The target is a helix-turn-helix transcriptional regulator.

Target sequence: MRQRRYKSYELGTGCGVEACLEVIGSKWKGVILHQLMTHGVLRFNEIQRLKPDLSPRILTAQLRELESDGVIDRKVYPVVPPKVEYSLSKTGESLKPLIQSMQDWGDAHLLRTNAPVKPRTKATPTAIAAG

Starting binder sequence: SDYLDKLIRDPDLDDGFRDILLIIKRFFRRQMRKAKGLSKDERRKVFRRILRQVREFMDDNGYTAADYERVAAALAADAAADDDDDDD

Every structure and outcome here is a computer prediction, untested by experiment.

The first trial mutates the binder's Asp19 to Lys and Gln31 to Ser. Asp19 forms a salt bridge with the target's Arg74, while Gln31 grazes its Val80. This form of the binder is predicted to grip far less tightly, so the starting design remains the template. No reliable pose emerges, plausibly because lysine puts a positive charge beside arginine.

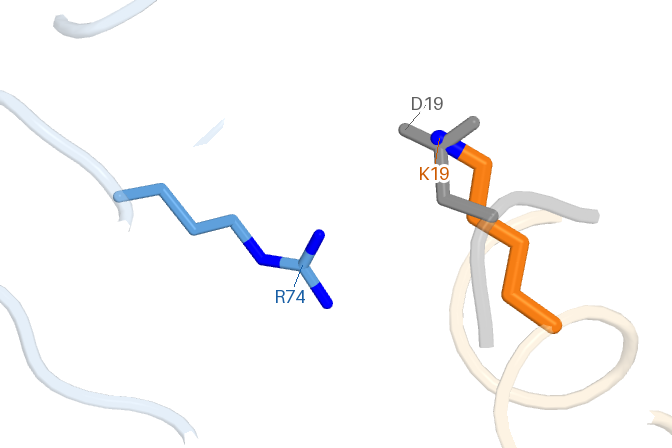
Asp19 to Lys beside target Arg74, with the old side chain gray, the new one orange and the target blue. Only one of the repeated predictions is pictured each time, with dashes for its possible hydrogen bonds; the text goes by what most predictions agree on, which may be fewer bonds.

Next come Asp19 to Pro and Gly62 to Ile, changing the same acid and a loop glycine that brushes the target's Phe44, Asn45 and Pro56. The variant is expected to be much less able to bind. Its placement is uncertain: proline may disturb helix 2, and isoleucine may crowd the loop.

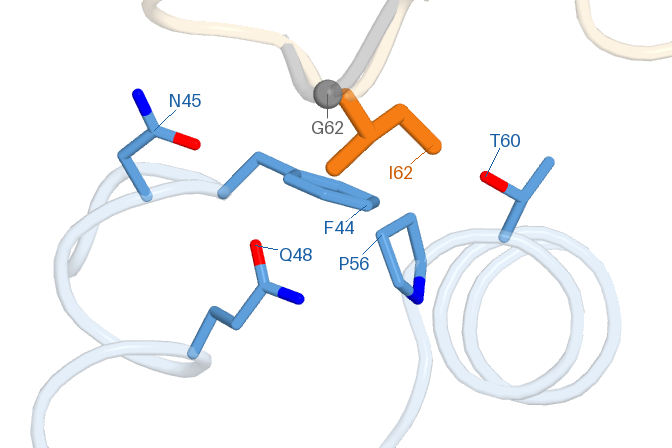
Gly62 to Ile, overlaid on the template's pose near target Phe44, Asn45 and Pro56.

Asp14 to Thr and Phe57 to Ile alter a salt bridge to the target's Arg64 and a ring resting on its Pro82 and Val84. Predicted binding deteriorates sharply. No convincing complex forms, perhaps because isoleucine cannot cover that hydrophobic patch, though the lost charge could also matter.

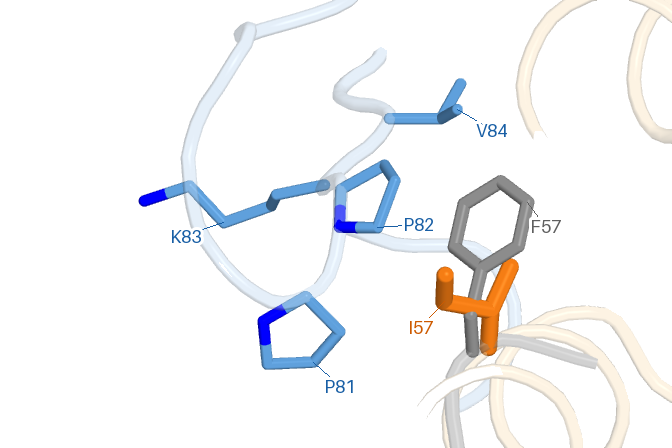
Phe57 to Ile, overlaid on the template's pose near target Pro82 and Val84.

In helix 3, Gln53 to Asn and Glu56 to Val replace residues that only skim the target's Val80 and Pro81 loop. The binding outlook is computed to be positive, and this becomes the template. Asn53 now nestles against both loop residues and Val56 against Pro81, although the binder's Phe27 loses its hold on that proline. Shorter, uncharged side chains seem to suit this nonpolar surface.

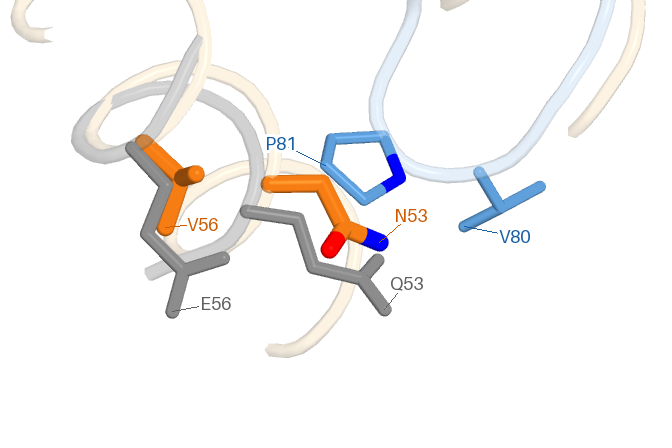
Gln53 to Asn and Glu56 to Val beside target Val80 and Pro81.

Gly16 to Glu and Asp19 to Tyr follow. Gly16 lightly touches the target's Thr60 and Arg64, and Asp19 now pairs with that arginine, near the target's Glu67. Modelled recognition is far poorer. Glu16 meets Thr60 and Arg64 and bridges to the target's Arg74, while Tyr19 lies against its Arg74 and Val76. Arg64 gains a salt bridge from the binder's Asp14 but loses those from positions 15 and 19, which may outweigh the added contacts.

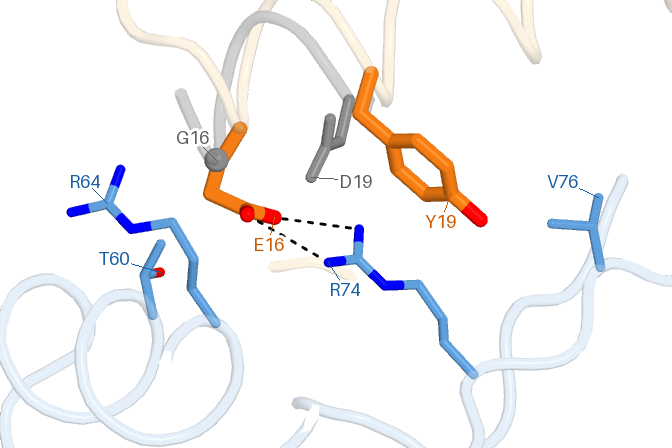
Gly16 to Glu and Asp19 to Tyr among target Thr60, Arg64, Arg74 and Val76.

Asp59 to Ser and Gly62 to Leu change a residue with a backbone hydrogen bond to the target's Asn45, along with the nearby glycine. The predicted grip is much looser. The binder finds no dependable position, and bulk at 62 is again a suspect.

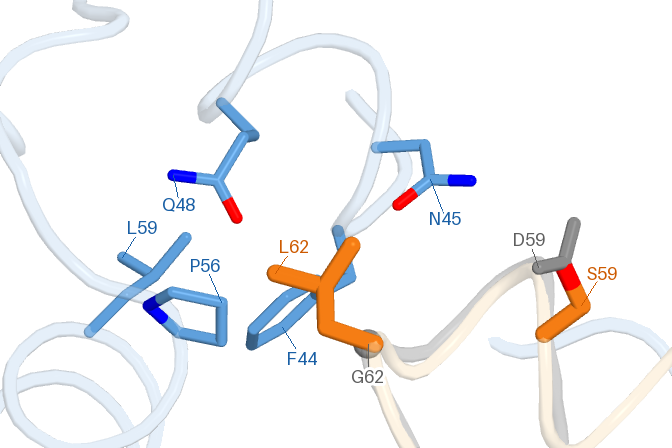
Gly62 to Leu and Asp59 to Ser, overlaid on the template's pose near target Phe44 and Asn45.

The next trial combines Asn53 to Met with Val56, Asp59 and Asp60 each to Tyr. The first two contact the target's Pro81; both acids hydrogen-bond to its Asn45, and Asp60 also pairs with its Arg43. This is expected to leave the binder far less able to bind. No clear pose results, and three large rings may simply overfill the site.

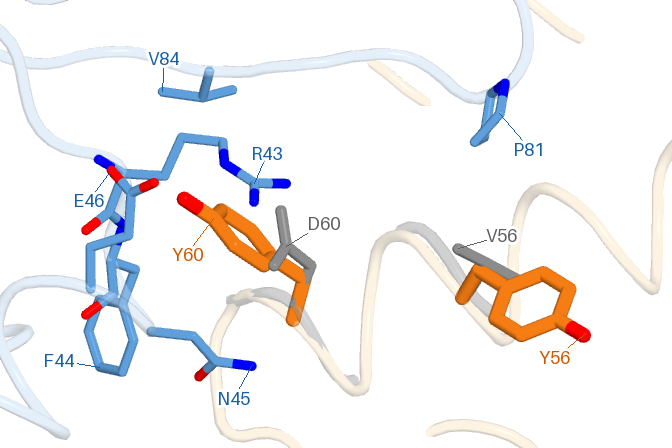
Asp60 to Tyr and Val56 to Tyr, overlaid on the template's pose near target Arg43, Asn45 and Pro81.

Gly16 to Ser, Val56 to Met, Asp60 to Thr and Gly62 to Phe replace two lightly touching glycines and partners of the target's Pro81 and Arg43. Computed binding falls steeply. The arrangement is unresolved, possibly reflecting a missing salt bridge and a crowded loop.

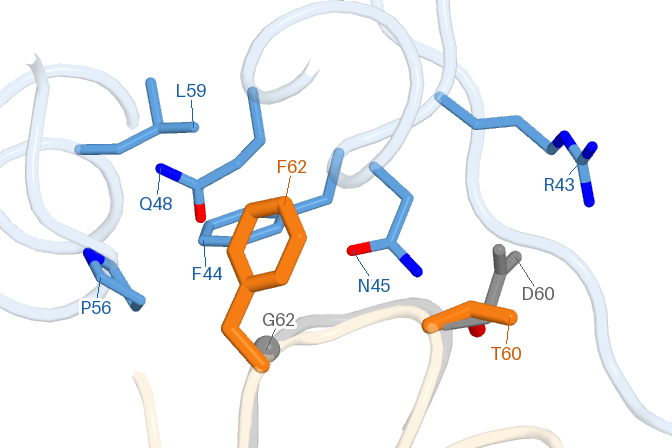
Asp60 to Thr and Gly62 to Phe, overlaid on the template's pose near target Arg43, Phe44 and Asn45.

Asn61 to Leu and Tyr63 to Thr involve only glancing contacts: Asn61 with the target's Phe44, Asn45 and Val84, and Tyr63 with its Thr60. The predicted outlook is strongly negative, with no trustworthy pose. Such faint contacts do not explain the drop; these residues may help shape the end of helix 3.

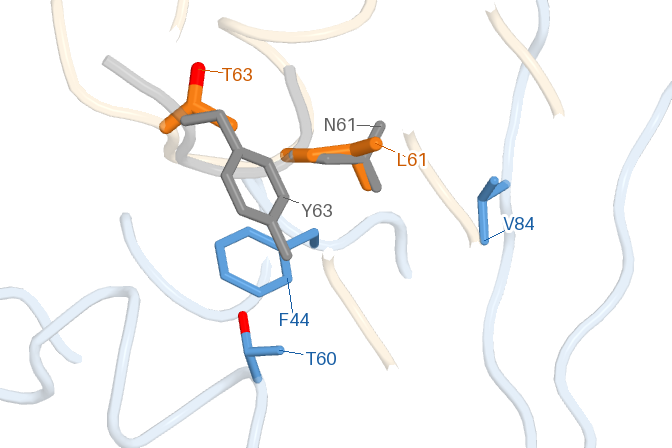
Asn61 to Leu and Tyr63 to Thr near target Phe44, Thr60 and Val84.

Asp15 to Leu, Asp19 to Leu, Ile23 to Met and Asp59 to Asn come together. Asp15 and Asp19 pair with the target's Arg64, Ile23 rests on its Val76 and Pro82, and Asp59 bonds to its Asn45. Recognition is predicted to be much worse. The binder cannot be placed reliably, perhaps because leucines offer arginine no opposite charge.

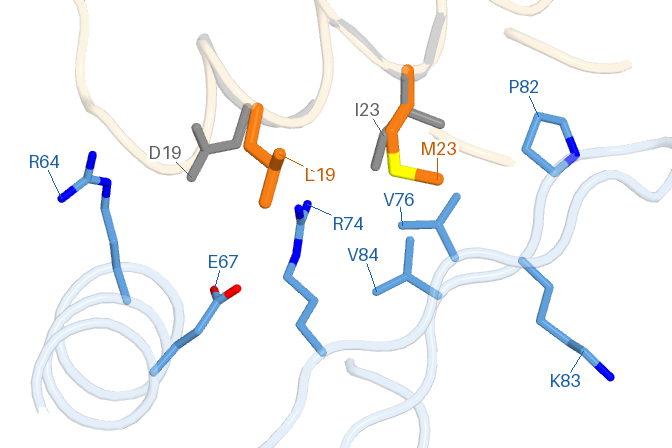
Ile23 to Met and Asp19 to Leu, overlaid on the template's pose near target Arg64, Val76 and Pro82.

Asp15 to Trp and Phe57 to Val revisit an acid at the target's Arg64 and the ring on its Pro82 and Val84. This form is modelled as gripping far less tightly. Trp15 makes no lasting contact, and Val57 sits against the target's Pro81 and Pro82 but leaves Val84. Both the lost charge and the shorter reach probably hurt.

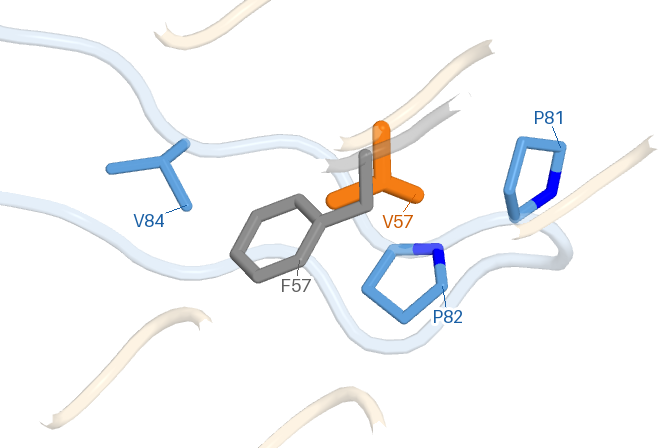
Phe57 to Val beside target Pro81, Pro82 and Val84.

Gln31 to Glu and Tyr68 to Phe are peripheral: Gln31 grazes the target's Val80, and Tyr68, in helix 4, has no consistent partner on the target. The variant is expected to bind better and becomes the template. Contacts at both positions are unchanged, so they leave the gain unexplained.

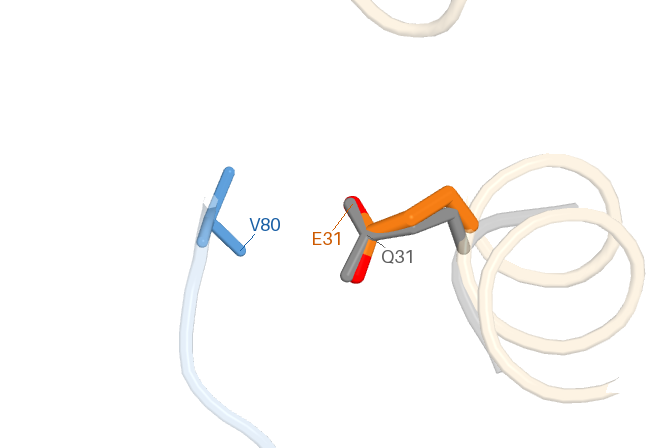
Gln31 to Glu beside target Val80.

Ile23 to Trp and Asp59 to His alter the residue against the target's Val76 and Pro82 and one bonded to its Asn45. Predicted binding drops far below the template's. No firm pose appears, and tryptophan may be too large for isoleucine's place.

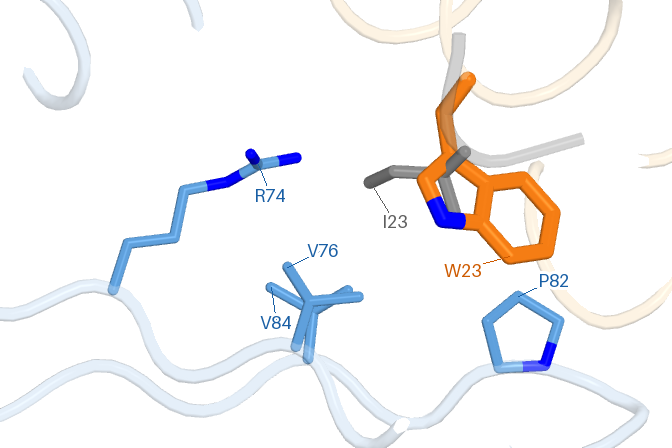
Ile23 to Trp among target Arg74, Val76, Pro82 and Val84.

Asp60 to Asn and Gly62 to Asp move a negative charge from the partner of the target's Arg43 to the loop by its Phe44. The computed binding outlook is very poor, and the pose is uncertain. Asparagine keeps roughly aspartate's shape, hinting that charge matters at 60, though losing the glycine could be enough.

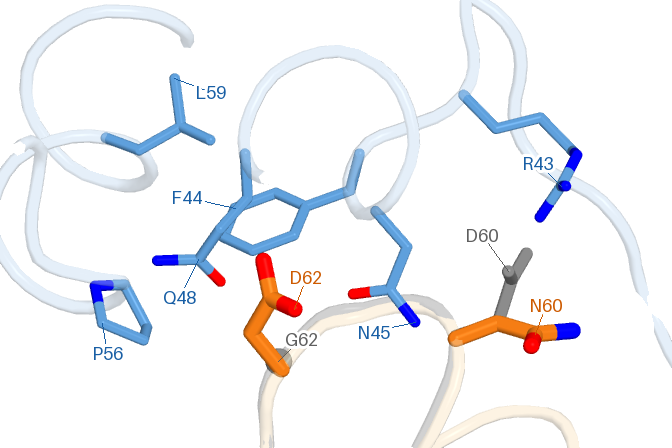
Gly62 to Asp and Asp60 to Asn, overlaid on the template's pose near target Arg43, Phe44 and Asn45.

Next are Pro11 to Asp, Asn53 to Phe, Val56 to Glu and Phe68 to Tyr. Only Asn53 and Val56 steadily touch the target, at its Val80 and Pro81 loop. Modelled recognition is far weaker. No credible complex emerges, perhaps because two earlier mutations are reversed and a bulky ring arrives at 53.

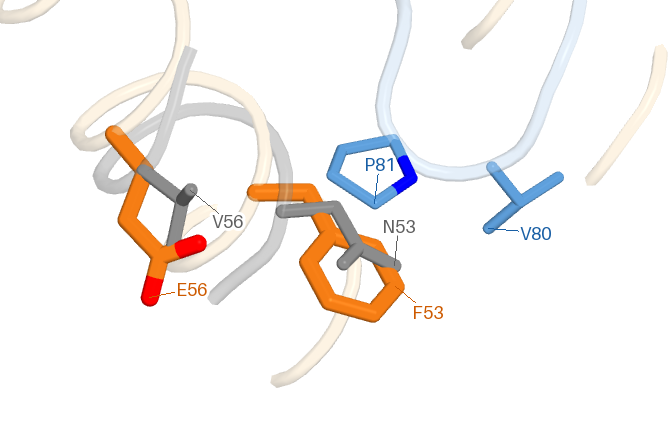
Asn53 to Phe and Val56 to Glu beside target Val80 and Pro81.

Another trial makes Phe27 to Tyr, Arg30 to His, Phe57 to Val and Asp60 to Lys. The phenylalanines cover the target's Val80, Pro82 and Val84, Arg30 leans on its Pro78, and Asp60 pairs with its Arg43. The predicted grip weakens greatly, leaving no settled pose. Repulsion between Lys60 and Arg43 is one plausible cause, and poorer hydrophobic packing another.

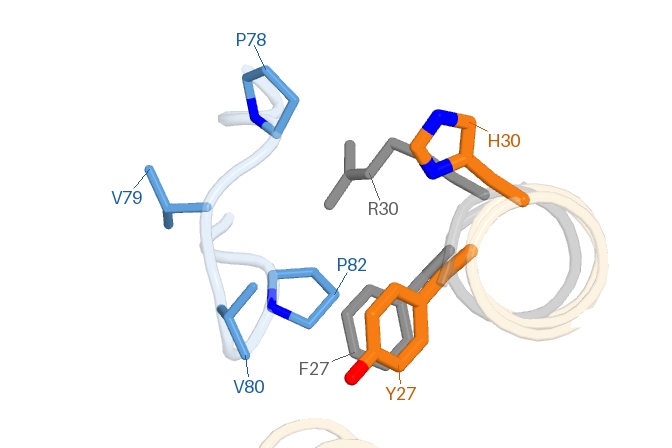
Arg30 to His and Phe27 to Tyr, overlaid on the template's pose near target Pro78, Val80 and Pro82.

Leu13 to Val, Asp41 to Lys, Arg49 to Lys and Asp83 to Ala all affect residues without stable target contacts. The variant is expected to be better able to bind, and all four enter the template. The replacements make no stable contacts either, so the benefit is presumably indirect.

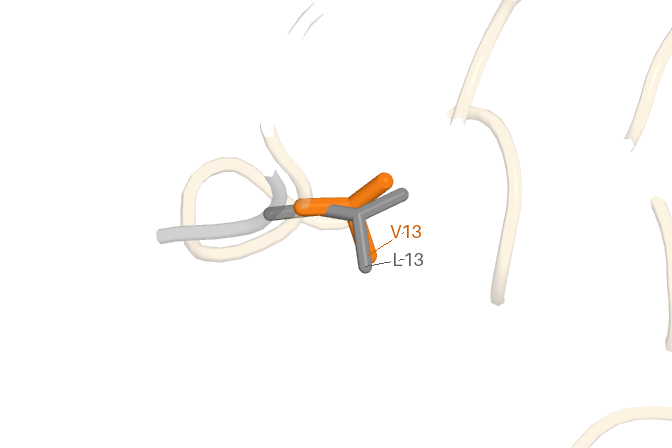
Leu13 to Val, with no target residue close enough to draw.

Asp5 to Asn and Asp67 to Glu change acids in helices 1 and 4, neither in regular contact with the target. Predicted binding holds about steady, and the template stays. The binder's Glu67 just reaches the target's Arg57, apparently too lightly to matter.

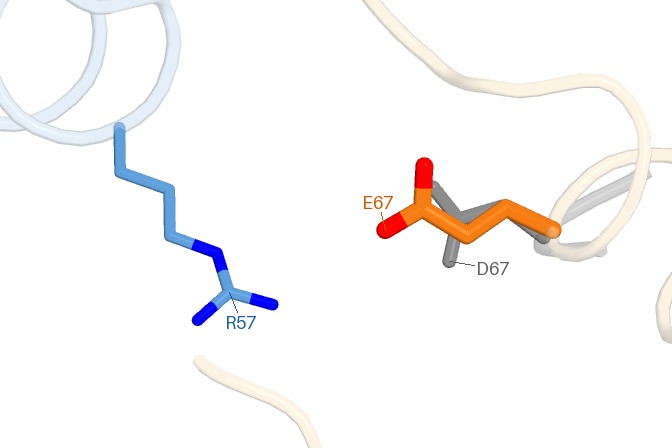
Asp67 to Glu near target Arg57.

The best design therefore carries Leu13 to Val, Gln31 to Glu, Asp41 to Lys, Arg49 to Lys, Gln53 to Asn, Glu56 to Val, Tyr68 to Phe and Asp83 to Ala. It is predicted to bind far better than the start, with a confidently modelled interface.

Final binder sequence: SDYLDKLIRDPDVDDGFRDILLIIKRFFRREMRKAKGLSKKERRKVFRKILRNVRVFMDDNGYTAADFERVAAALAADAAADADDDDD

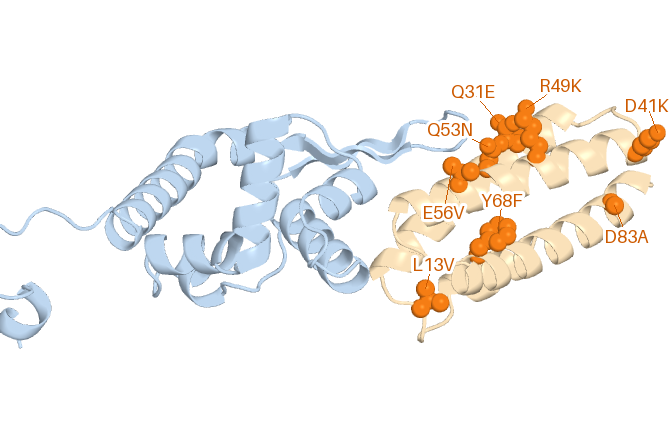
The final complex, with the target pale blue, the binder pale orange and mutated side chains as orange spheres.

The predictions favor a binder that meets this target's arginines with acids: Asp14 at Arg57, Asp15 and Asp19 at Arg64, and Asp60 at Arg43. The binder's Asp59 and Asp60 also hold the target's Asn45 through backbone hydrogen bonds. Against the target's valines and prolines from Val76 to Val84, the favored surface is snug and mostly hydrophobic, with isoleucine at binder position 23, phenylalanines at 27 and 57, compact uncharged residues at 53 and 56, and Arg30 resting on the target's Pro78.

Since mutations always come in groups, no single one can take the credit or blame. Still, the predictions argue against removing the interface acids, shrinking Phe57, putting large rings at 23, 53 or 56, or disturbing Gly62 and its neighbors. They favor keeping that core, refining the fit around the target's Pro81, and exploring positions outside the interface.